The very-short-patch mismatch repair endonuclease of Enterobacterales poses a mixed chemical problem. The site considered here combines aromatic and aliphatic side chains with charged groups and loop backbone, so a binder must cover greasy surface without stranding polar atoms away from water.

Target sequence: MRISQEKRSHIMRSIHSKNTKPEIIVDGILSNLDINYMAHCHSLYGKPDFLCEVYKAAIFVNGCFWHGHQCHMFRTPDSTNKYWVSKLQKNSERDIRVVSILNNLCYKVIVVWECALIGKRKLDPLVLQDCLEEWLLAGNGNCEIDSKGLKAMVSSI

Starting nanobody (VHH): ELQLVESGGGLVQAGGSLTVSCAASGRTSDIYYMGWSRQAPGKERELVAVIAWDGSTDYADTVKGRFTISRDNAKNTLYLQMNSLKPEDTAMYYCAAFPFSDDGIEYWGQGTQVTVSG

Co-folded model of the target and the binder:
């Protein structure tokens, strides 16, 4: 898949802003793919950050700290901080439940992790767009995008 | 090297307010999130508030609605505004910073004492 000069320029503009929210980066990428999508879908269970109904695809943009993602940006709080360990576990259980429910509604799910979008090991914006497009067009299972690229979502069950 | 120095602790009456500060110096350009923890005598350390690089915040249930975390990026200073203080808020308050670095190192200050008298 080749990215046009106009799409490349849009992607670069979306990531040049200091303190750009991860959701805004993904929004810019989706708009470059020339597909119909909805942002902030409050009517679907789990309220995905983006929904591409044509592909039955729900997209979540998750903070690595808030969702307990094991990566270079997140360190599980010290065991002496039981409140945050319990909160992260509760968030993880909710995340698993959301994916299960959406799968039962015939949606495939992708999680785009904050570490892919910001920080030292963020993906090249063109690589990120290729990962997302590959999953949207050709993927039929749940996936994640992190700083290492696209991978199948690990089922806890 | 990232260095964190807390200040602003002290004695305050129950129901009162206090702001503690944390000055960050050294390598401050790649901080991912910062937070405040507290440790009362004989208790485990508790993370009470966090603020991410994008300004999003979260709080422990025990302080939600009473405490406000904020960050002044120009001064590299983290604040915790504590309102409606209770005697159970008495603790040593520690500032923490978590850079974007690959080594996962956490940086902590030496703490500032907050004492709430009933």
């Amino acid at each position: 898949m080749r990215i046009s000069q106009e799409k490349r320029s849009h992607i670069m503009r979306s990531i040049h802003s200091k303190n750009t929210k991860p959701e805004i980066i993904v929004d810019g990428i989706l708009s470059n793919l020339d597909i119909n999508y909805m942002a902030h879908c409050h009517s679907l269970y789990g309220k995905p950050d983006f929904l591409c109904e044509v592909y039955k695809a729900a997209i979540f943009v998750n903070g690595c700290f808030w969702h307990g993602h094991q990566c270079h940006m997140f360190r599980t709080p010290d065991s002496t901080n039981k409140y945050w360990v319990s909160k992260l576990q509760k968030n993880s259980e909710r995340d698993i439940r959301v994916v299960s429910i959406l799968n039962n509604l015939c949606y495939k799910v992708i999680v785009v992790w904050e570490c892919a979008l910001i920080g030292k090991r963020k993906l090249d914006p063109l690589v990120l767009q290729d990962c997302l497009e590959e999953w949207l067009l050709a993927g039929n299972g749940n996936c994640e995008i992190d700083s290492k690229g696209l991978k199948a979502m690990v089922s806890s069950i | 090297e990232l260095q964190l120095v807390e200040s602003g602790g002290g004695l305050v009456q129950a129901g009162g307010s206090l702001t503690v500060s944390c000055a960050a110096s050294g390598r401050t350009s790649d901080i991912y999130y910062m937070g405040w923890s507290r440790q009362a005598p004989g208790k485990e350390r508790e993370l009470v508030a966090v603020i991410a690089w994008d300004g999003s915040t979260d709080y422990a249930d025990t302080v939600k609605g009473r405490f406000t975390i904020s960050r002044d990026n120009a001064k590299n200073t983290l604040y915790l505004q504590m309102n409606s203080l209770k005697p159970e808020d008495t603790a040593m308050y520690y500032c923490a910073a978590f850079p974007f670095s690959d080594d996962g190192i956490e940086y902590w200050g030496q703490g500032t004492q907050v004492t709430v008298s009933g």

Nothing here is measured: all structures and effects on binding are a model's predictions. Residues are numbered sequentially along each chain, not by an antibody scheme. Mutations are always in the binder, and each variant is built from and compared with the working design, the best so far.

## Position 104

The starting nanobody has no reliable placement on the target, so G104 in CDR3 has no assignable contacts. What does G104E do?

The prediction is essentially unchanged. The placement remains uncertain, and glycine stays.

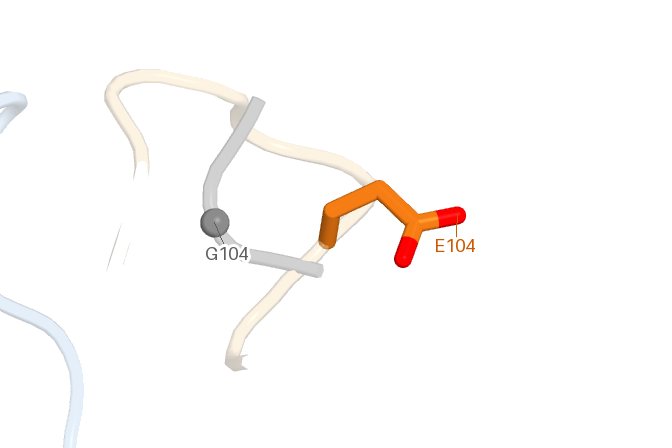
G104E, with the old residue gray and the new orange; target residues, blue in close-ups, are too distant to be drawn. In every panel, a dashed line is a polar contact in that particular model; the text follows the consensus of the predictions, so the two can differ.

## Position 56

S56 in CDR2 likewise has no defined partner. How does S56R fare?

The modelled interface improves, and S56R enters the working design. The nanobody now has a credible placement, with R56 against target W66. A long cationic side chain plausibly suits that electron-rich indole ring.

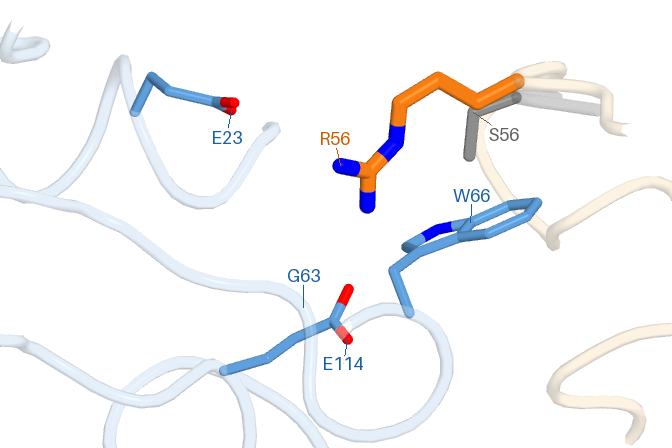
S56R with target E23, G63, W66 and E114.

## Position 102

D102 in CDR3 makes no consistent target contact. What follows from D102H?

The modelled interface deteriorates. The binder loses its defined placement, which direct contacts do not explain, and D102 stays.

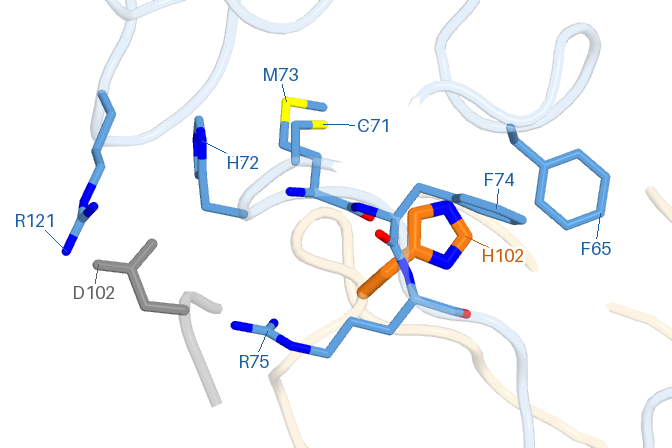
D102H, laid onto the earlier design's pose, with target H72, M73, R75 and R121.

## Positions 102 and 104

D102 has no steady partner, while G104 only grazes target R75. What if D102P and G104N come together?

This pair worsens the modelled interface and is dropped. The placement again becomes uncertain. Adding proline and removing glycine both restrict the backbone and might distort CDR3, but neither can be singled out.

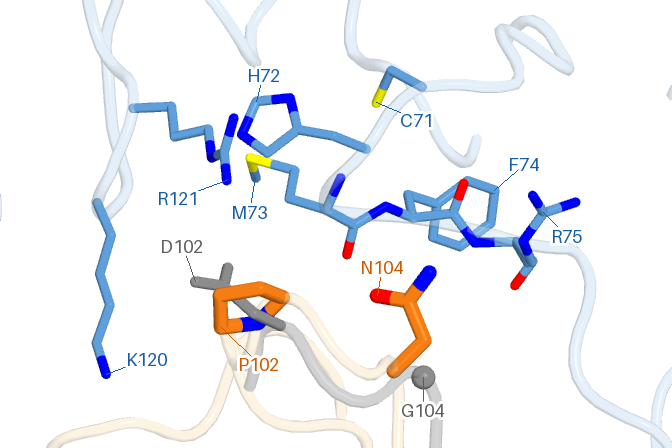
D102P and G104N with target H72, R75, K120 and R121.

## Positions 98 and 101

In CDR3, F98 has no regular target contact and S101 just brushes target K120. What do F98K and S101D bring?

Together they improve the modelled interface, and both are kept. K98 hydrogen-bonds to the backbone of target H72 and M73, while D101 rests against target K120. The binder's L47 backbone gains a hydrogen bond to target W84, and binder E106 leaves target P77. Lysine can donate to backbone carbonyls and aspartate suits a basic loop, so either or both may help.

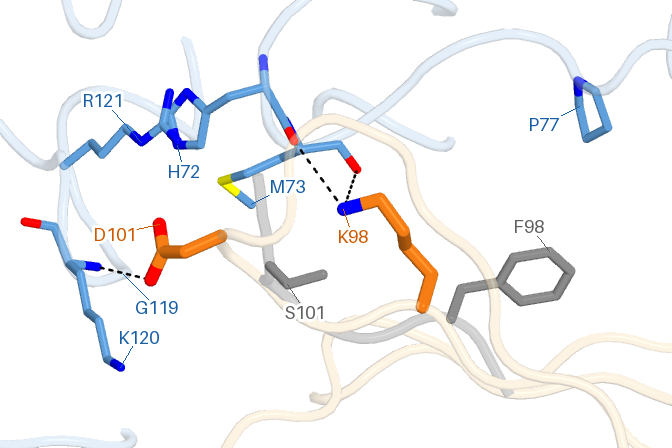
F98K and S101D with target H72, M73, K120 and R121.

## Positions 58 and 100

D58 in CDR2 touches target W66 and W84 and forms a salt bridge with target K87. F100 in CDR3 lies against target M73, I118 and G119. How do D58F and F100W perform?

The modelled interface deteriorates, so neither is kept. F58 adds contact with target Y83 but forfeits the salt bridge, W100 loses target G119, and binder L47 and V50 lose interactions with target W84. The extra bulk may unsettle the fit, though the two effects cannot be separated.

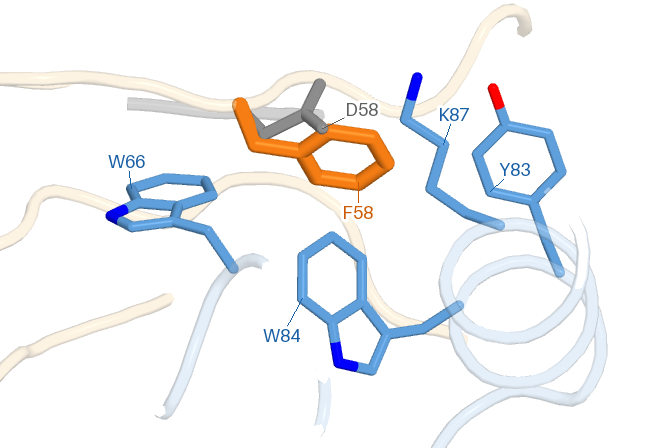
D58F with target W66, Y83, W84 and K87.

## Positions 56 and 101

R56 leans on target W66, and D101 on target K120. What happens with R56E and D101N?

The result is a poorer modelled interface, and the working design stands. Both contacts persist and N101 adds a hydrogen bond to the K120 backbone, but binder K98 loses its bond to target H72. Reversing one charge and removing another may spoil the electrostatic match.

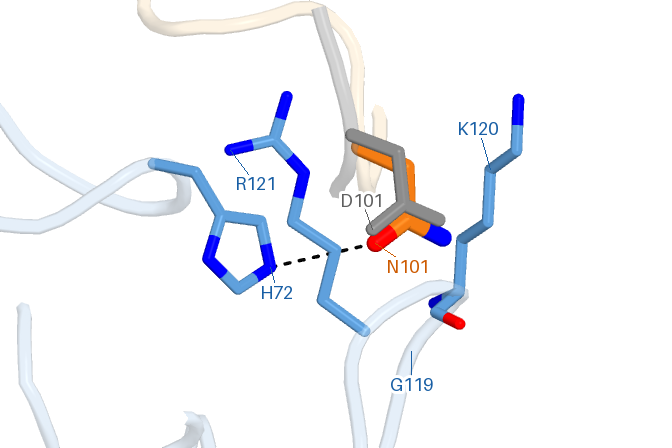
D101N with target H72, G119, K120 and R121.

## Serines at 56 and 101

With R56 still on target W66 and D101 on target K120, what comes of restoring the starting residues through R56S and D101S?

The modelled interface deteriorates sharply, and the variant is dropped. S56 touches and hydrogen-bonds to W66, but S101 scarcely reaches K120. Binder L47 loses backbone hydrogen bonds to target N81 and W84, and binder K98 loses its bond to target H72. Binder D61 gains a backbone bond to target Y83, while binder K64 approaches the like-charged target K87. The short side chains seem to let the whole binder shift.

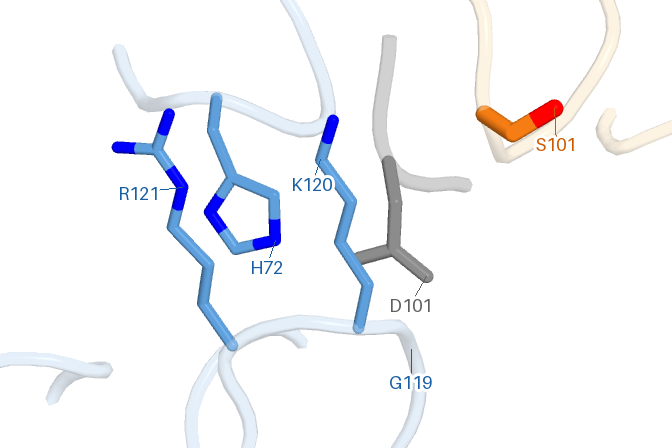
D101S with target H72, G119, K120 and R121.

## Position 52

A52 in CDR2 touches target W66. What difference does A52V make?

The modelled interface improves, and valine is carried forward. It reaches both target F65 and W66, probably filling space beside the rings that alanine leaves empty. The binder's D101 backbone also gains a hydrogen bond to target R121, although binder D54 now sits near another acid, target E114.

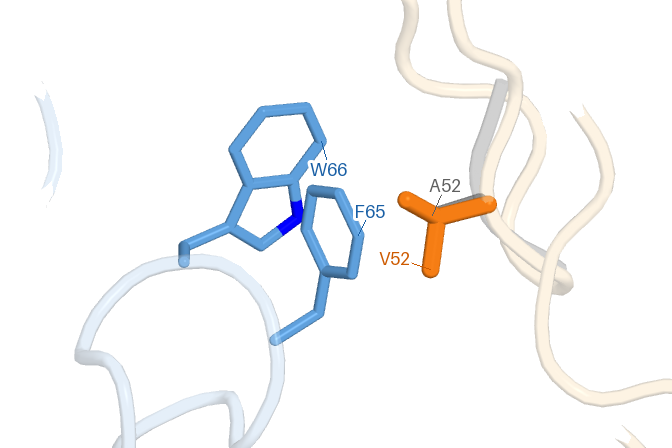
A52V with target F65 and W66.

## Positions 100 and 101

F100 contacts target M73 and I118, while D101 touches target K120 and bonds through its backbone to target R121. What is the effect of F100W with D101E?

They degrade the modelled interface and are discarded. W100 keeps the same partners, and E101 even adds a salt bridge to R121 and a hydrogen bond to the K120 backbone. The contacts do not explain the decline.

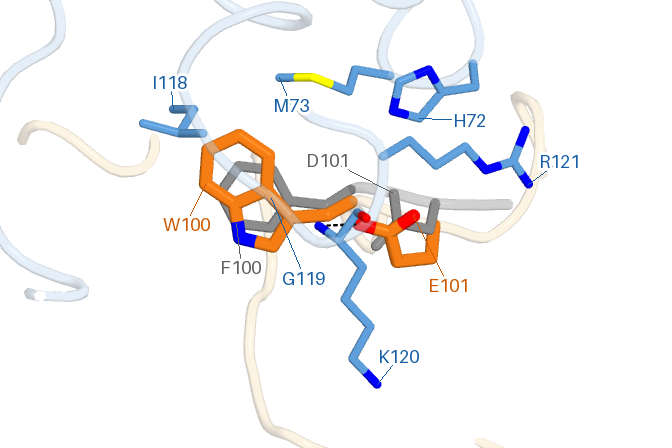
F100W and D101E with target M73, I118, K120 and R121.

## Position 55

G55 in CDR2 has no lasting target contact. Does G55S matter?

The modelled interface holds level, and glycine remains. Serine finds no partner either, and binder D54 moves away from target E114 without evident benefit.

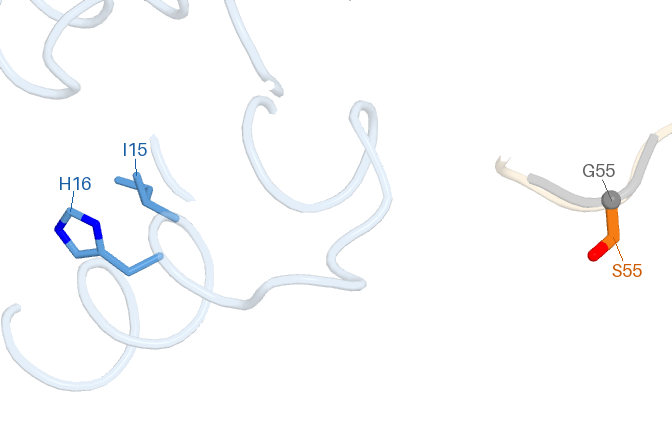
G55S with target I15 and H16.

## Positions 53 and 100

W53 in CDR2 touches target P22, E114 and I118 and hydrogen-bonds to E114. F100 meets target M73 and I118. How do W53Y and F100Y compare?

The modelled interface is about the same, so neither is adopted. Y53 keeps the E114 bond but loses P22, while Y100 adds target G119. Tyrosine apparently preserves the essential chemistry at both positions.

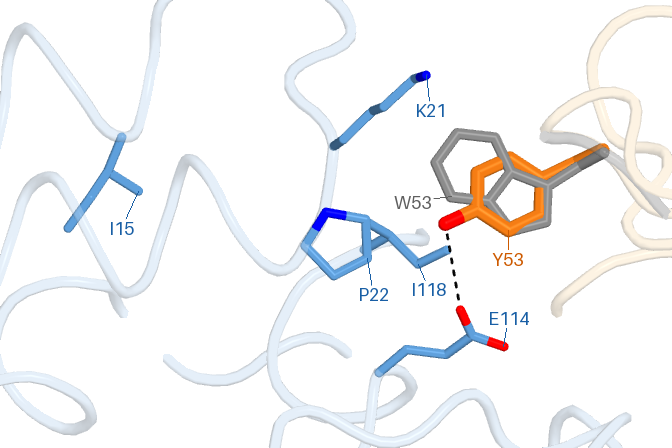
W53Y with target P22, E114 and I118.

## Positions 105 and 106

Neither I105 nor E106 in CDR3 now contacts the target consistently. What do I105P and E106R change?

The modelled interface improves, and both join the working design. P105 has no steady partner, R106 only skims target P77 and D78, and binder D103 and G104 lose backbone hydrogen bonds with target H72. These contacts do not account for the gain; altered loop shape or charge might.

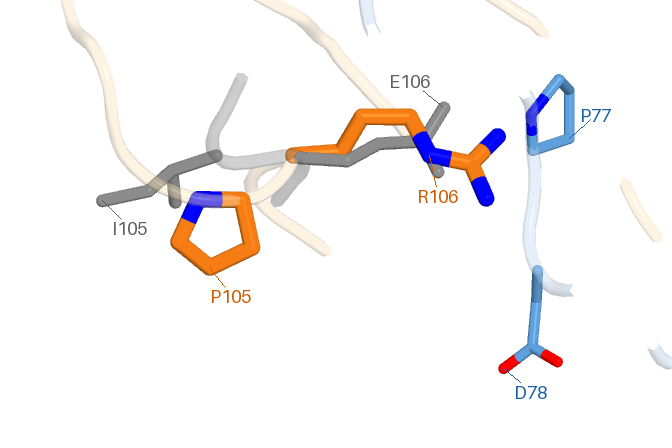
I105P and E106R with target P77 and D78.

## Positions 30 and 57

D30 in CDR1 has no regular partner, and T57 in CDR2 lightly touches target W66. Where do D30W and T57V lead?

The modelled interface deteriorates, and both are rejected. W30 reaches target G119, while V57 remains marginal. The contacts offer no clear cause, though making largely unengaged polar positions hydrophobic may carry a cost.

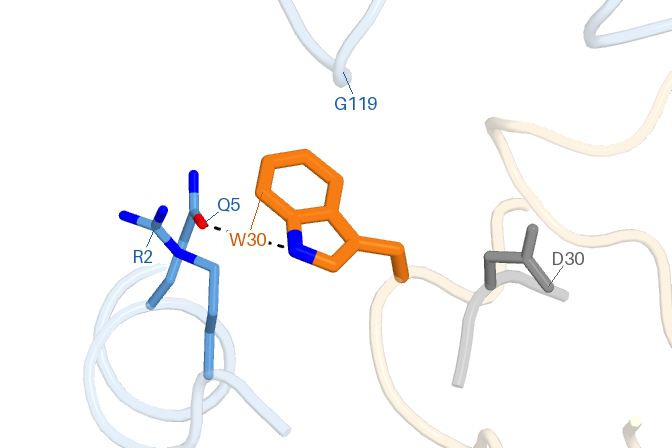
D30W with target R2, Q5 and G119.

## Position 53

W53 lies against target P22 and I118 and hydrogen-bonds to target E114. What does W53Y do alone?

It leaves the modelled interface much as it was, and tryptophan stays. Y53 bonds to E114 and touches E114 and I118, suggesting that either ring serves because each carries a hydrogen-bond donor.

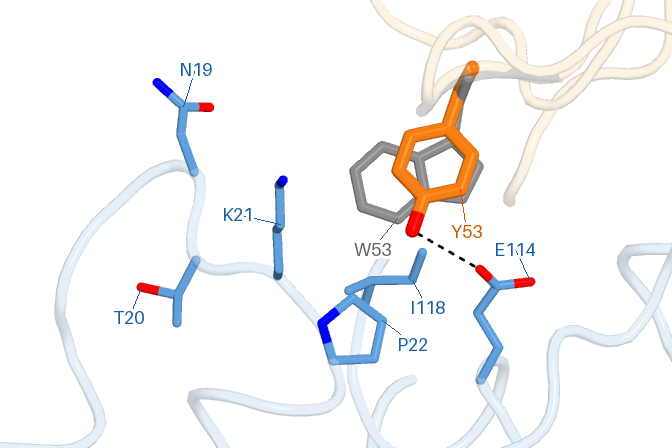
W53Y with target T20, P22, E114 and I118.

## Positions 52 and 98

V52 contacts target F65 and W66, while K98 bonds to the backbone of target H72 and touches target M73. What results from V52A and K98F?

The modelled interface deteriorates greatly, so V52 and K98 remain. A52 loses F65 and F98 finds no steady partner. Despite some new contacts elsewhere, binder E44 leaves target T80 and binder D101 loses its backbone bond to target R121. This fits valine's earlier benefit and suggests a role for lysine without isolating it.

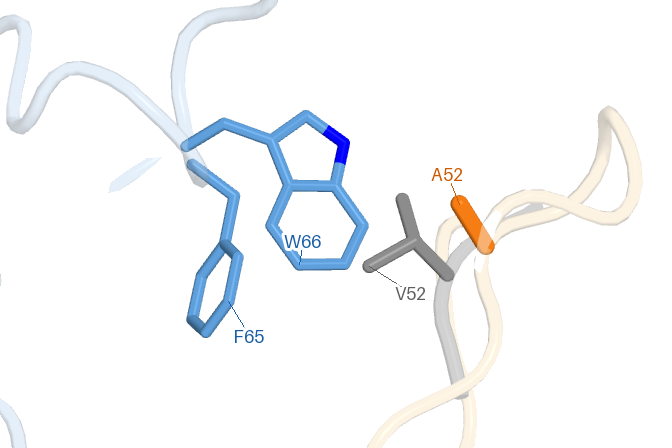
V52A with target F65 and W66.

## Position 32

Y32 in CDR1 nestles against target F65, M73 and E114, hydrogen-bonding to E114 and to the backbone of target C64 and F65. How does Y32R fare?

A large deterioration of the modelled interface follows, and Y32 stays. The variant has no reliable placement. Arginine could in principle pair with E114, but probably cannot reproduce a rigid ring that also positions a hydroxyl.

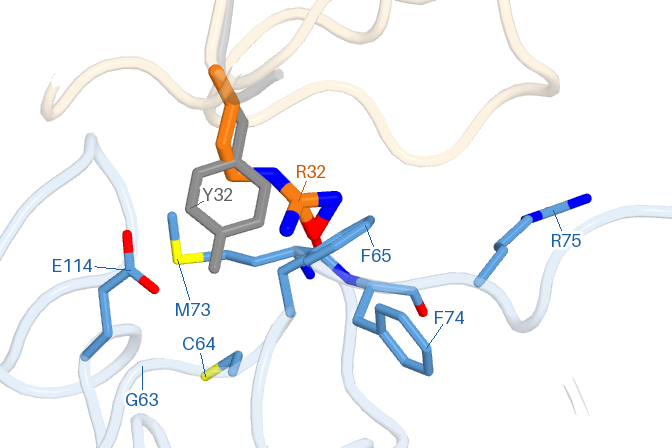
Y32R with target C64, F65, M73 and E114.

## Serines at 56 and 101 in a new background

R56 still meets target W66, while D101 now touches target K120, bonds to its backbone, and uses its own backbone to bond to target R121. What do R56S and D101S do here?

The modelled interface deteriorates, less steeply than before, and the serines are dropped. S56 again touches and bonds to W66, while S101 keeps the K120 contact but neither hydrogen bond. The intervening mutations may cushion the loss.

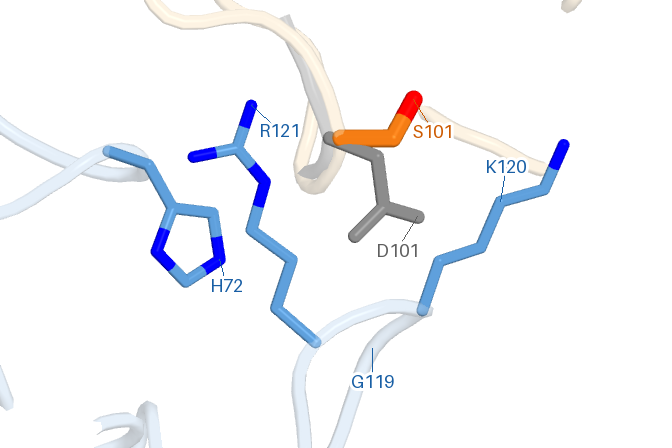
D101S with target H72, G119, K120 and R121.

## What the target favors

The best design overall carries A52V, S56R, F98K, S101D, I105P and E106R. Its modelled interface is confidently predicted and far better than at the start.

Final sequence: ELQLVESGGGLVQAGGSLTVSCAASGRTSDIYYMGWSRQAPGKERELVAVIVWDGRTDYADTVKGRFTISRDNAKNTLYLQMNSLKPEDTAMYYCAAKPFDDDGPRYWGQGTQVTVSG

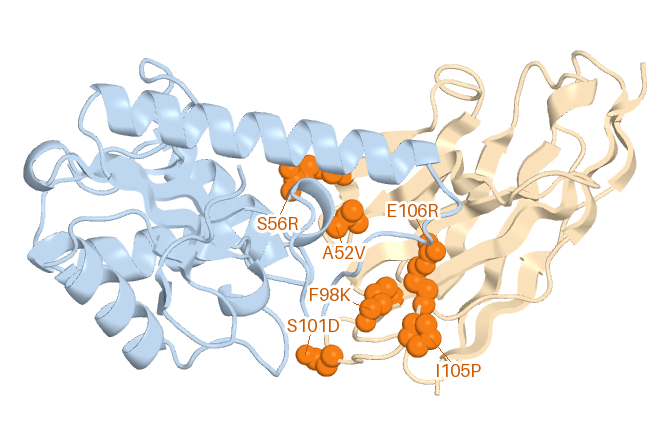
The final complex, with the target pale blue, the binder pale orange and the side chains that differ from the start as orange spheres.

The predictions favor close coverage of the target's aromatic residues. Binder Y32 supplies a ring and hydroxyl at target F65 and E114, V52 a compact hydrophobe at target F65 and W66, and R56 a long cation beside W66. Binder L47, V50 and D58 cover target W84, with D58 also pairing with target K87. Position 53 accepts tryptophan or tyrosine as a donor to target E114.

In CDR3, where the evidence comes mostly from paired mutations, the predictions favor lysine at 98 for the target's H72 backbone, phenylalanine or tyrosine at 100 for target M73 and I118, aspartate at 101 beside target K120 and R121, and P105 with R106. They disfavor arginine at 32, replacing D102 despite its lack of steady contacts, and giving up R56 and D101 together. Combinations that put larger aromatics at 30, 58 or 100 also fare worse in the model, even when they add contacts.